The target is a sigma factor from an unclassified Micromonospora, possibly just one domain of it: MTYEEFADMRLAPLLRYAVMLTGDPHQAQDLVQEAMVRVQLNWRRVARADSPERYVRRMLTNLAQWVAQHPGQVNPVR

The starting antibody Fv, with VH and VL each numbered sequentially: VH: EVKLEESGGGLVQPGGSMKLSCAASGFFSLPDELDWVRQSPEKGLEWVAEIYIQDDELAIHYAESVKGRFTVSRDDSKSSVYLQMNSLRAEDTGIYYCSGENQLYWGQGTLVTVSA VL: QVVLTQSPGIMSASPGEKVTITCSASSSDVFIYWFQQKPGTSPKLWIYSESNLASGVPARFRGSGSGTSYSLTISRMEAEDAATYYCQQQSGDLFTFGGGTKLEIK

Computed backbone of the complex, before any changes:
């Protein structure tokens, strides 16, 4: 499965998950955009996971926790 | 600013041991994935090992040429990754780099010389 | 064990020339990355997943290929492009590098 195929199939579920994490559709959209950039860069490792979607949900959870602890700061990864 | 910095290199005799460190700074936490990559004039760039978190567990893989002799570890409280090298051989000589985030970030390297 | 063969080992190009560096893999189930390295510096991720330019890489660079045959192309050589370029593959849990191509400016 390619990154593009994964993104096409999973973007909507991931956005719904990010809304649940953040409670804010605008913040969720920003979070998913950042996560998908990281997924594309790391696709050769994400593709090895038993569940690429679960791997990305964990990444979103970690990003959301970072943003909550650092209001108004730019995420330092990438 | 994100930074990786290797240390611990030096001169060692064949059969000897050495431990390298890679310190991460500017990250909120140590990256989930890090690699060791080495470079020599004879072999060019050579991947050595990776350590990453997958499904809340550590996954570690080694190049065949170092398996059984080298051990990677991480200490999140010190924001550091380590490479323990045992039974060193002349062909292990080179500059050792730490890289992270699928080799997007690289340190400046530390020189290891294995010579009688 | 996947072997990558880069060609040529060393080449020169004048400013404005098109440059093509090749990377041949012994197996077809690989992810191909490219790295640029200048003397005295660490490698830099240049192209990932065969064709995606890393951040800050000039648009004159292109990665292409499939199966066992991959290439890095510079549409018009610039002096700053003189460097050594390495291809890298990942297959399963293992990574290997090509031998490198040293690109010099004439």
């Amino acid at each position: 499965m390619t990154y593009e195929e994964f993104a096409d199939m999973r973007l909507a579920p991931l956005l719904r998950y990010a809304v649940m994490l953040t409670g804010d559709p605008h913040q969720a959209q920003d979070l998913v955009q950042e996560a998908m950039v990281r997924v594309q860069l790391n696709w050769r490792r994400v593709a090895r996971a038993d569940s690429p979607e679960r791997y990305v949900r964990r990444m979103l959870t970690n990003l959301a926790q970072w943003v909550a602890q650092h209001p108004g700061q730019v995420n330092p990864v990438r | 600013e994100v930074k990786l910095e290797e240390s611990g290199g030096g001169l060692v005799q064949p059969g000897g041991s050495m431990k390298l460190s890679c310190a991460a700074s500017g990250f909120f936490s140590l990256p989930d994935e890090l690699d060791w990559v080495r470079q020599s004039p004879e072999k060019g760039l050579e991947w050595v090992a990776e350590i990453y978190i997958q499904d809340d567990e550590l996954a570690i893989h080694y190049a065949e040429s170092v398996k059984g002799r080298f051990t990677v570890s991480r200490d999140d409280s010190k924001s550091s990754v380590y490479l323990q090298m045992n039974s060193l051989r002349a062909e292990d000589t080179g500059i050792y780099y730490c890289s992270g985030e699928n080799q997007l970030y690289w340190g400046q390297g530390t020189l290891v010389t294995v010579s009688a | 064990q996947v072997v990558l063969t880069q060609s040529p080992g060393i080449m020169s190009a004048s400013p404005g020339e098109k440059v093509t560096i090749t990377c041949s893999a012994s197996s077809s189930d690989v992810f191909i990355y490219w790295f640029q390295q200048k003397p005295g510096t660490s490698p830099k991720l240049w192209i990932y997943s065969e064709s995606n330019l890393a951040s800050g890489v000039p648009a004159r660079f292109r990665g292409s290929g499939s199966g066992t045959s991959y290439s890095l192309t510079i549409s018009r050589m610039e002096a700053e492009d003189a460097a050594t370029y390495y291809c890298q593959q990942q297959s399963g849990d293992l990574f290997t590098f090509g031998g490198g191509t040293k690109l010099e400016i004439k």

All structures here are modelled, so every effect on binding is a prediction rather than a measurement.

Q: Is VH D55E/N102S predicted to undermine the starting design's binding?

A: No, it improves on it and becomes the running best. The start has no reliable placement on the target. Now VH Ser102, in CDR-H3, rests against target Leu41 and Asn42 and hydrogen-bonds to Asn42 and Arg45. VH Glu55, in CDR-H2, bonds to the backbone of target Ser51 but sits near the like-charged Asp50. Neither replacement can be credited alone.

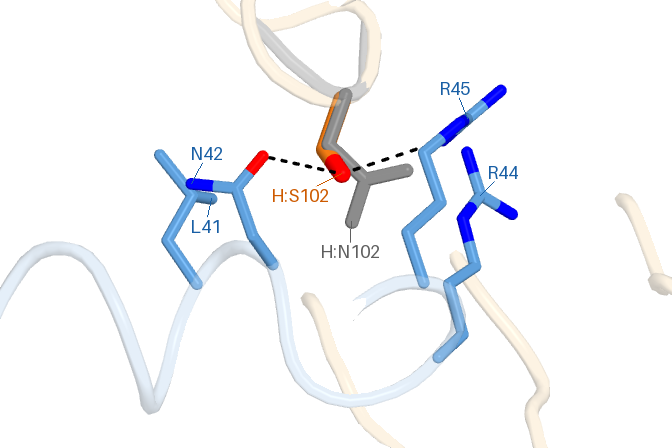
VH N102S beside target Leu41, Asn42, Arg44 and Arg45, with the old side chain gray, the new one orange and target residues blue. Each close-up shows one of several predicted models, with close polar atoms joined by dashes; the discussion ignores those that don't recur across predictions.

Q: Tell me plainly whether VL Y48L helps or harms predicted binding.

A: It harms it greatly. Framework residue VL Tyr48 lies against target Gln40 and Leu41, and with leucine the model finds no dependable pose. A broad ring probably covers this patch better than a shorter, branched side chain.

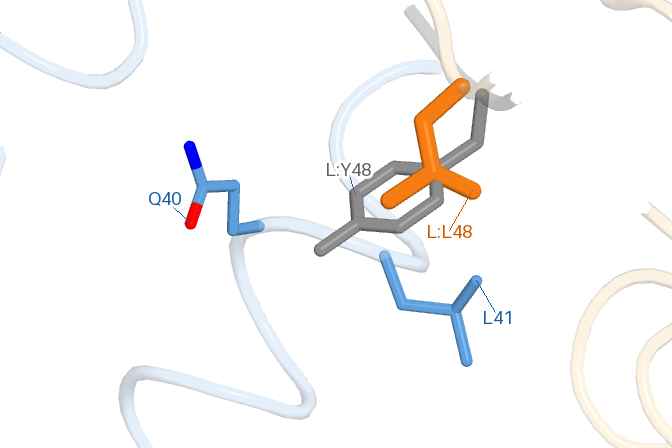
VL Y48L overlaid on the earlier pose, near target Gln40 and Leu41.

Q: How would modelled binding shift with VH D32W/S102Q/Y105W?

A: It would likely weaken sharply, and the pose becomes uncertain. VH Asp32 has no steady contact to lose, but VH Ser102 carries hydrogen bonds and VH Tyr105 leans on target Val77. All three side chains grow, so crowding is plausible, though its source is unclear.

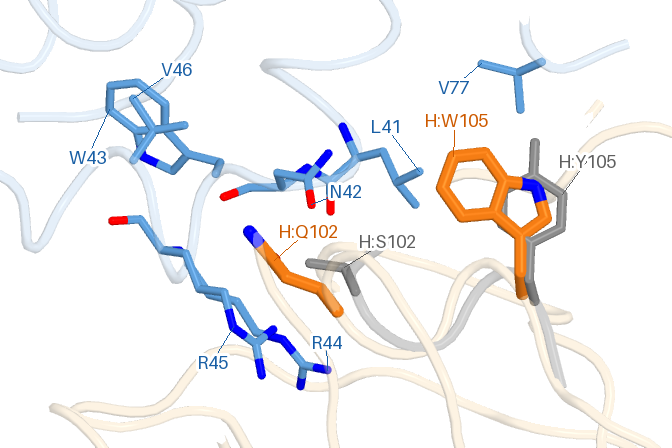
VH S102Q/Y105W overlaid on the earlier pose, near target Leu41, Asn42, Arg45 and Val77.

Q: What is the predicted verdict on VH Q54P with VL F31Y: a help, a hindrance or neither?

A: A help, and both are carried forward. VH Pro54 keeps glutamine's contact with target Tyr55 but loses Ala49, while VL Tyr31, in CDR-L1, meets target Trp43 and Arg44 as phenylalanine does. VH Glu33 gains hydrogen bonds to target Asn42 and Tyr55, and VH Glu101 loses its bond to Asn42. Proline may steady CDR-H2, but its share is unknown.

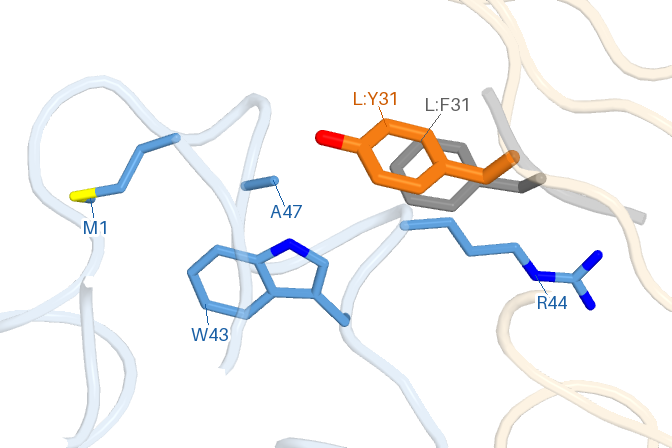
VL F31Y beside target Trp43 and Arg44.

Q: How is the VH E101W/S102W mutant expected to bind compared with the running best?

A: Far more weakly, with no settled pose. VH Glu101 only grazes target Arg38, Leu41 and Val77, whereas VH Ser102 hydrogen-bonds to target Asn42 and the Leu41 backbone. Two adjacent tryptophans may simply not fit.

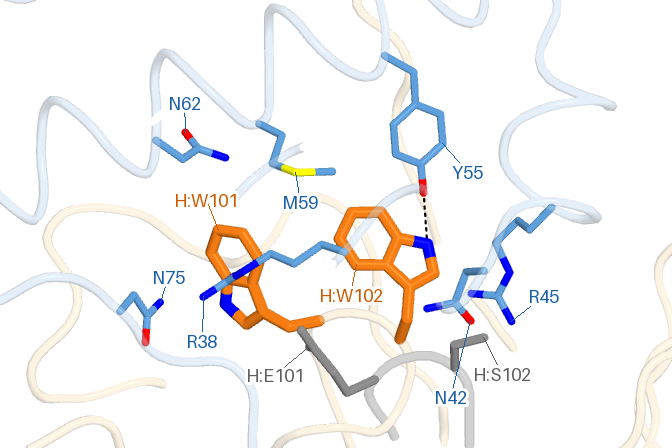
VH E101W/S102W near target Arg38, Asn42, Arg45 and Tyr55.

Q: With VH S102I, is the binder predicted to become less sticky toward the target?

A: Yes, much less, and it can no longer be placed reliably. This mutant isolates VH Ser102. Isoleucine adds bulk and has no hydroxyl to offer target Leu41 and Asn42. Together with the asparagine, glutamine and tryptophan designs, it suggests a site suited to something small and polar.

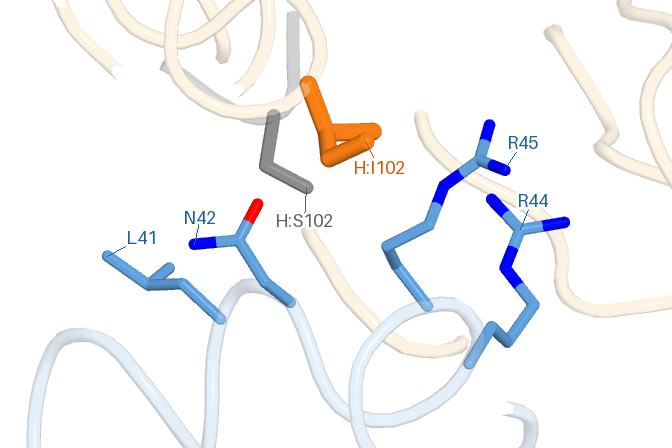
VH S102I beside target Leu41, Asn42, Arg44 and Arg45.

Q: In the model, does VH F27Y with VL Y33S undermine what the running best does well?

A: Yes, severely, leaving no trustworthy pose. VH Phe27 touches target Val77, while VL Tyr33 bonds to the backbone of target Leu41 and rests on Arg44. Serine is probably too short to do both, although the hydroxyl added at VH 27 could also matter.

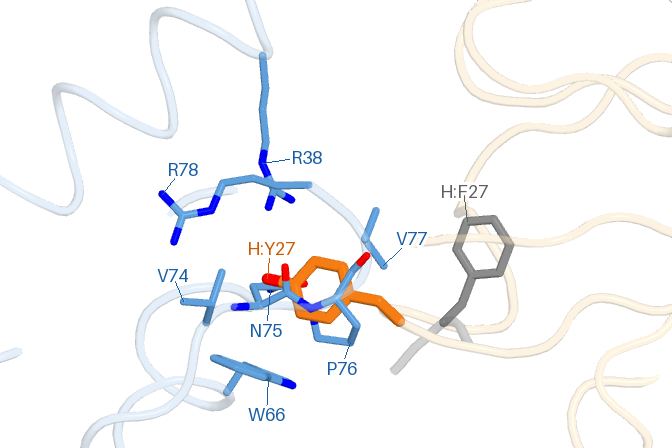
VH F27Y overlaid on the earlier pose, near target Trp66, Pro76 and Val77.

Q: Does VH E55N help or harm computed binding?

A: It helps, giving a new running best. VH Glu55 forms a salt bridge with target Arg54 and bonds to Ser51 and Arg58, but brings negative charge close to Asp50. Neutral asparagine trades those contacts for hydrogen bonds to the side chain and backbone of Asp50, and VH Asp56 gains a salt bridge with target Arg58. Relief of repulsion probably outweighs the losses.

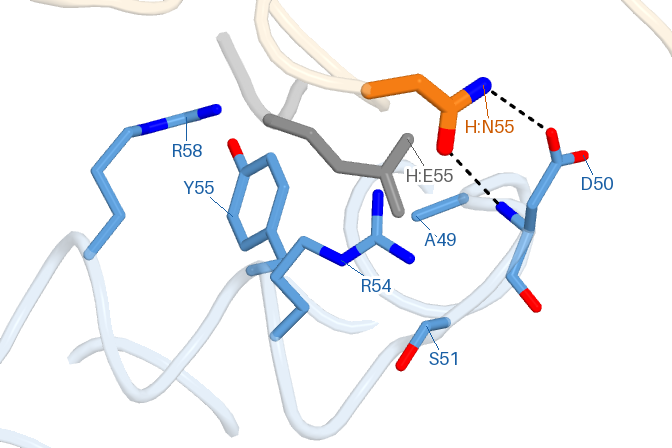
VH E55N beside target Asp50, Ser51, Arg54 and Arg58.

Q: How would predicted binding shift if the binder took on VH E33P with VL N52M?

A: It would likely weaken a great deal. VH Pro33, in CDR-H1, nestles against target Asn42 and Arg45, and VH Asp32 takes over glutamate's bond to target Tyr55. VL 52 only brushes target Gln40, before and after. Elsewhere, VH Asn55 loses its bond to the target Asp50 side chain and VH Asp56 its bridge to Arg58. Either replacement could be responsible.

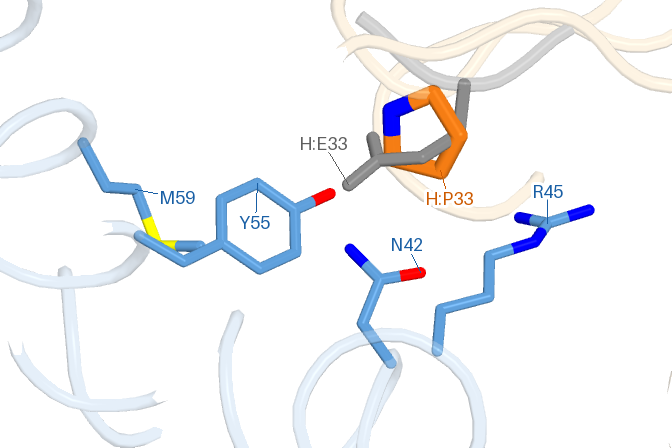
VH E33P beside target Asn42, Arg45 and Tyr55.

Q: Is VH E33P with VL G92S/F95I expected to be a help, a hindrance or neither?

A: A help, and all three stay. VH Pro33 makes the same contacts as in the previous mutant, so proline is evidently tolerable. In CDR-L3, VL Ser92 loses glycine's backbone bond to target Arg48, and VL Ile95 loosens phenylalanine's contact with Arg44 and Arg45. VH Glu50 moves its salt bridge from target Arg48 to Arg44, and VH Gly26 gains a backbone bond to target Trp66. The benefit may lie in this wider rearrangement.

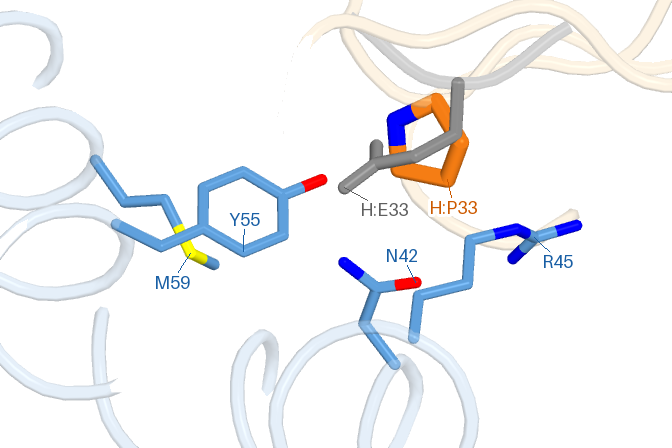
VH E33P with target Asn42, Arg45, Tyr55 and Met59.

Q: Describe how the VH E101T mutant binds in the model compared with the running best.

A: It binds far more weakly. By now VH Glu101 forms a salt bridge with target Arg38, which short, neutral threonine can only touch. VH Asp32 also loses its links to target Tyr55 and Arg58. The missing charge pair is a likely cause.

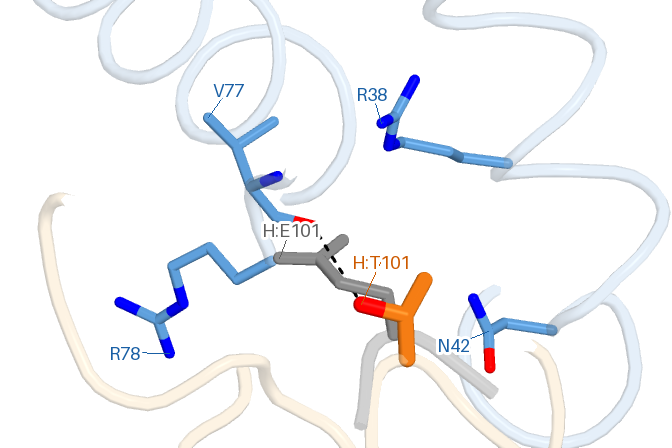
VH E101T near target Arg38, Asn42 and Val77.

Q: Does VH P33A/I53F with VL Y31K lower the binder's predicted stickiness?

A: Yes, it does. VH Ala33 keeps target Arg45 but loses Asn42, and VH Phe53 retains isoleucine's backbone bond to target Arg58. VL Lys31 makes no steady contact, whereas tyrosine hydrogen-bonds to target Trp43 and lies against it and Arg44. A positive charge may suit that neighbourhood poorly, though it is not tested alone.

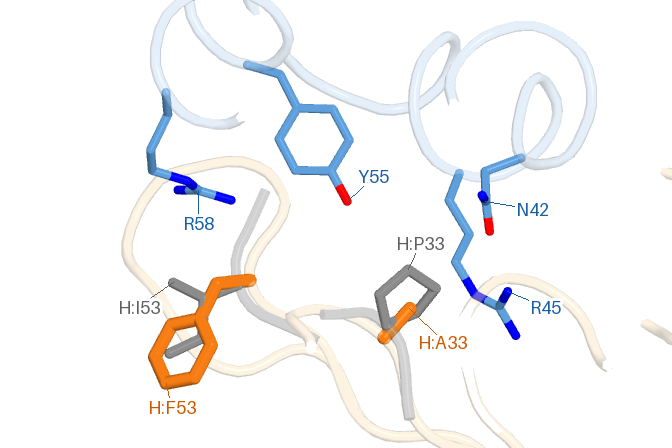
VH P33A/I53F beside target Asn42, Arg45, Tyr55 and Arg58.

Q: Is VH E50D predicted to undermine the running best's hold on the target?

A: Yes, badly. VH Glu50, in CDR-H2, bridges both target Arg44 and Arg45. Aspartate has the same charge but is one carbon shorter and reaches only Arg45. VL Asp29 picks up target Arg44, apparently without making up the loss, so reach seems to matter as well as charge.

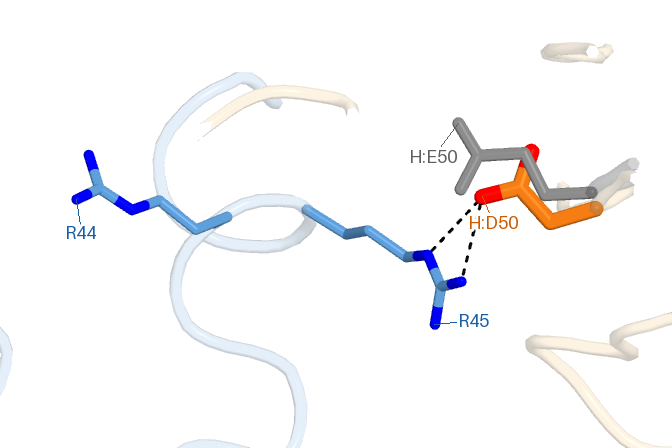
VH E50D beside target Arg44 and Arg45.

Q: Tell me whether VH P54F/E101Y is expected to help or harm binding.

A: It harms it heavily, and no convincing pose remains. The mutant replaces the proline resting on target Tyr55 and the glutamate paired with target Arg38. Losing that charge fits the threonine result, but the two bulky rings could also contribute.

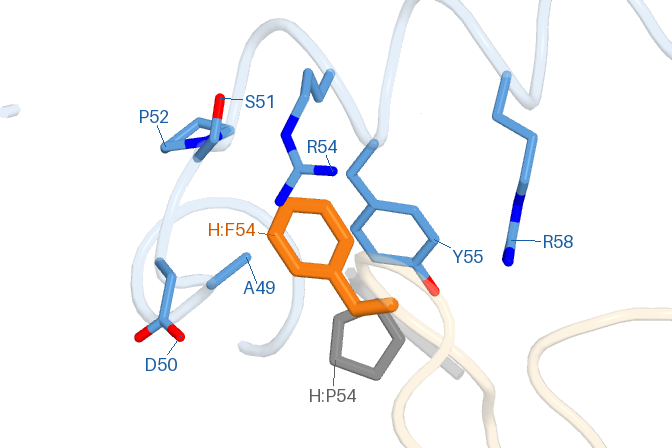
VH P54F overlaid on the earlier pose, near target Asp50, Arg54 and Tyr55.

Q: Which way would computed binding move with VH F28P/E101T?

A: It would likely weaken. VH Phe28 spans target Gln65, Trp66 and Gln69, while proline touches only Trp66. VH Thr101 again lacks the bridge to target Arg38. The contacts do not explain why this pair costs less than E101T alone.

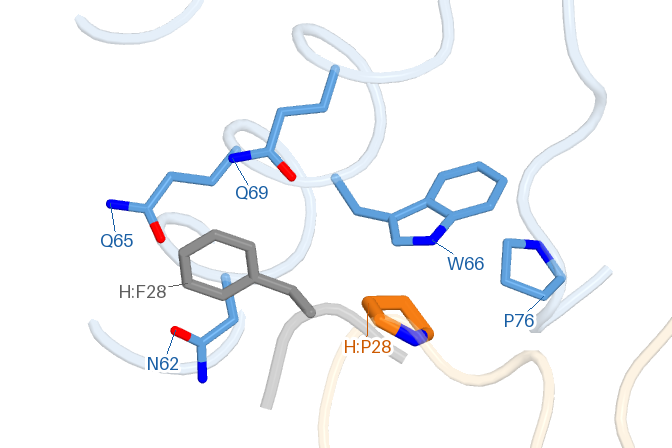
VH F28P beside target Gln65, Trp66 and Gln69.

Q: Could you give the predicted verdict on VH Q103Y: a help, a hindrance or neither?

A: A help, and it joins the running best. VH Gln103 has no steady target contact, and tyrosine just brushes target Arg45. So faint a touch hardly explains the gain, though the ring might support CDR-H3.

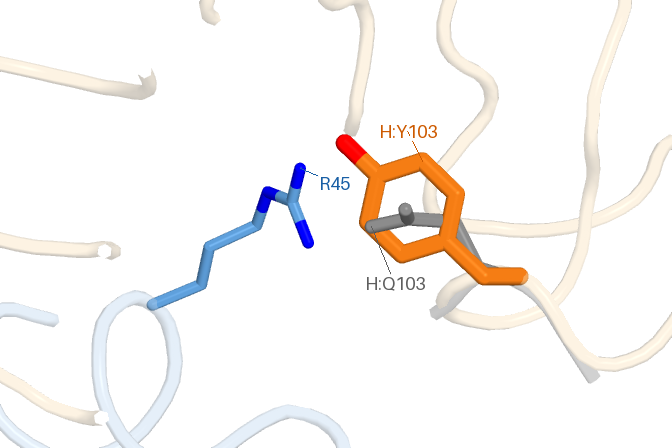
VH Q103Y near target Arg45.

Q: How does the VL Y31R/Y48R/S92N mutant compare with the running best in modelled binding?

A: It binds much more weakly. VL Arg31 still touches target Trp43 but loses tyrosine's hydrogen bond and its contact with Arg44. VL Arg48 keeps target Leu41 but loses Gln40, while VL Asn92 gains a backbone bond to target Arg48. Swapping two rings for positive charges against an arginine-rich surface is the likeliest cause.

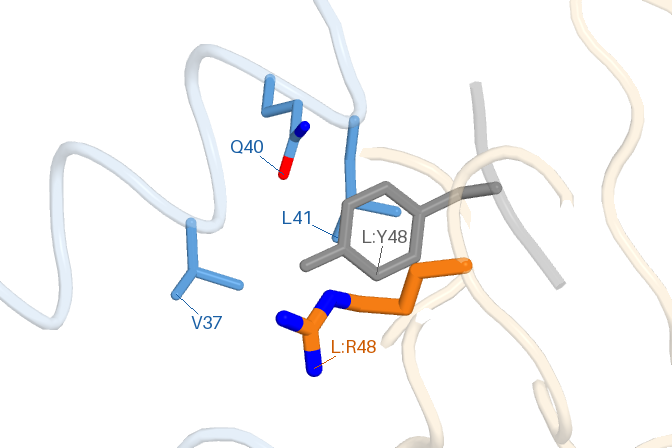
VL Y48R beside target Val37, Gln40 and Leu41.

Q: With VL S92G, does the binder become less sticky in the prediction?

A: No, it is about equally sticky, and the running best keeps serine. VL Ser92 only skims target Arg48, whereas glycine makes backbone bonds to Arg44 and Arg48. Losses elsewhere, including VH Leu104 against target Val77 and the VL Tyr31 bond to target Trp43, may cancel the gains.

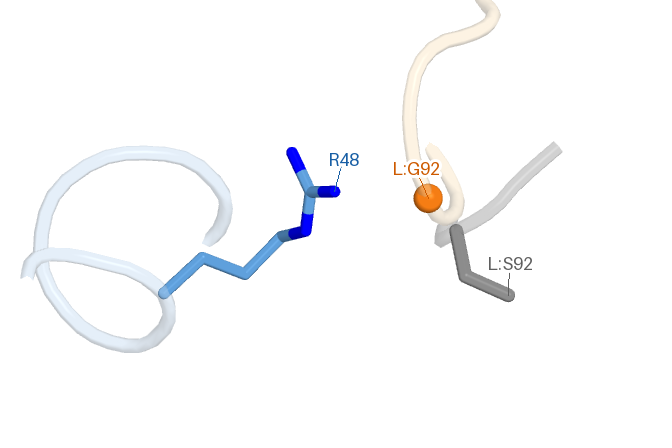
VL S92G near target Arg48.

The best design overall carries VH E33P/Q54P/D55N/N102S/Q103Y and VL F31Y/G92S/F95I, and is predicted to bind far better than the start, with a confidently modelled interface: VH: EVKLEESGGGLVQPGGSMKLSCAASGFFSLPDPLDWVRQSPEKGLEWVAEIYIPNDELAIHYAESVKGRFTVSRDDSKSSVYLQMNSLRAEDTGIYYCSGESYLYWGQGTLVTVSA VL: QVVLTQSPGIMSASPGEKVTITCSASSSDVYIYWFQQKPGTSPKLWIYSESNLASGVPARFRGSGSGTSYSLTISRMEAEDAATYYCQQQSSDLITFGGGTKLEIK

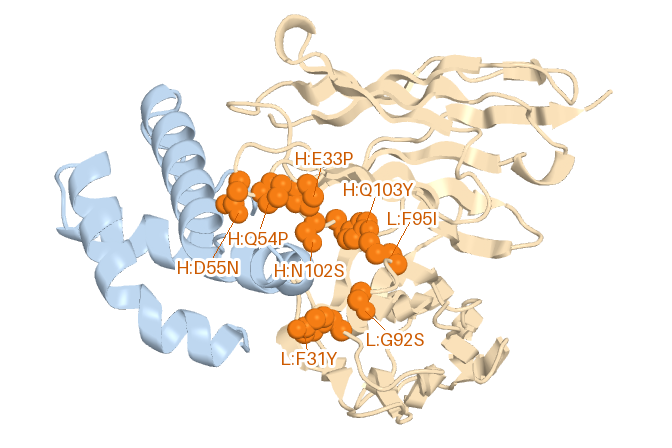
The final complex, with the target pale blue, the binder pale orange and side chains that differ from the start as orange spheres.

The predictions favor a binder that meets this target's arginines with acids long enough to reach them: VH Glu50 for Arg44 and Arg45, and VH Glu101 for Arg38. VH Asp32, Asp35 and Asp56 add bridges to target Arg58, Arg45 and Arg54, respectively. Beside target Asp50, however, neutral asparagine is preferred at VH 55.

They also favor a small polar serine at VH 102, against target Leu41 and Asn42, and a ring at VL 48, over target Gln40 and Leu41. Evidence from combined replacements supports keeping VL Tyr31 on target Trp43, VL Tyr33 by Leu41 and VH Phe28 on Trp66. Tyrosine is preferred at VH 103, for unclear reasons. The changes to avoid are bulk at VH 102, shortening or neutralizing the two key glutamates, and trading the VL tyrosines for smaller or positively charged side chains.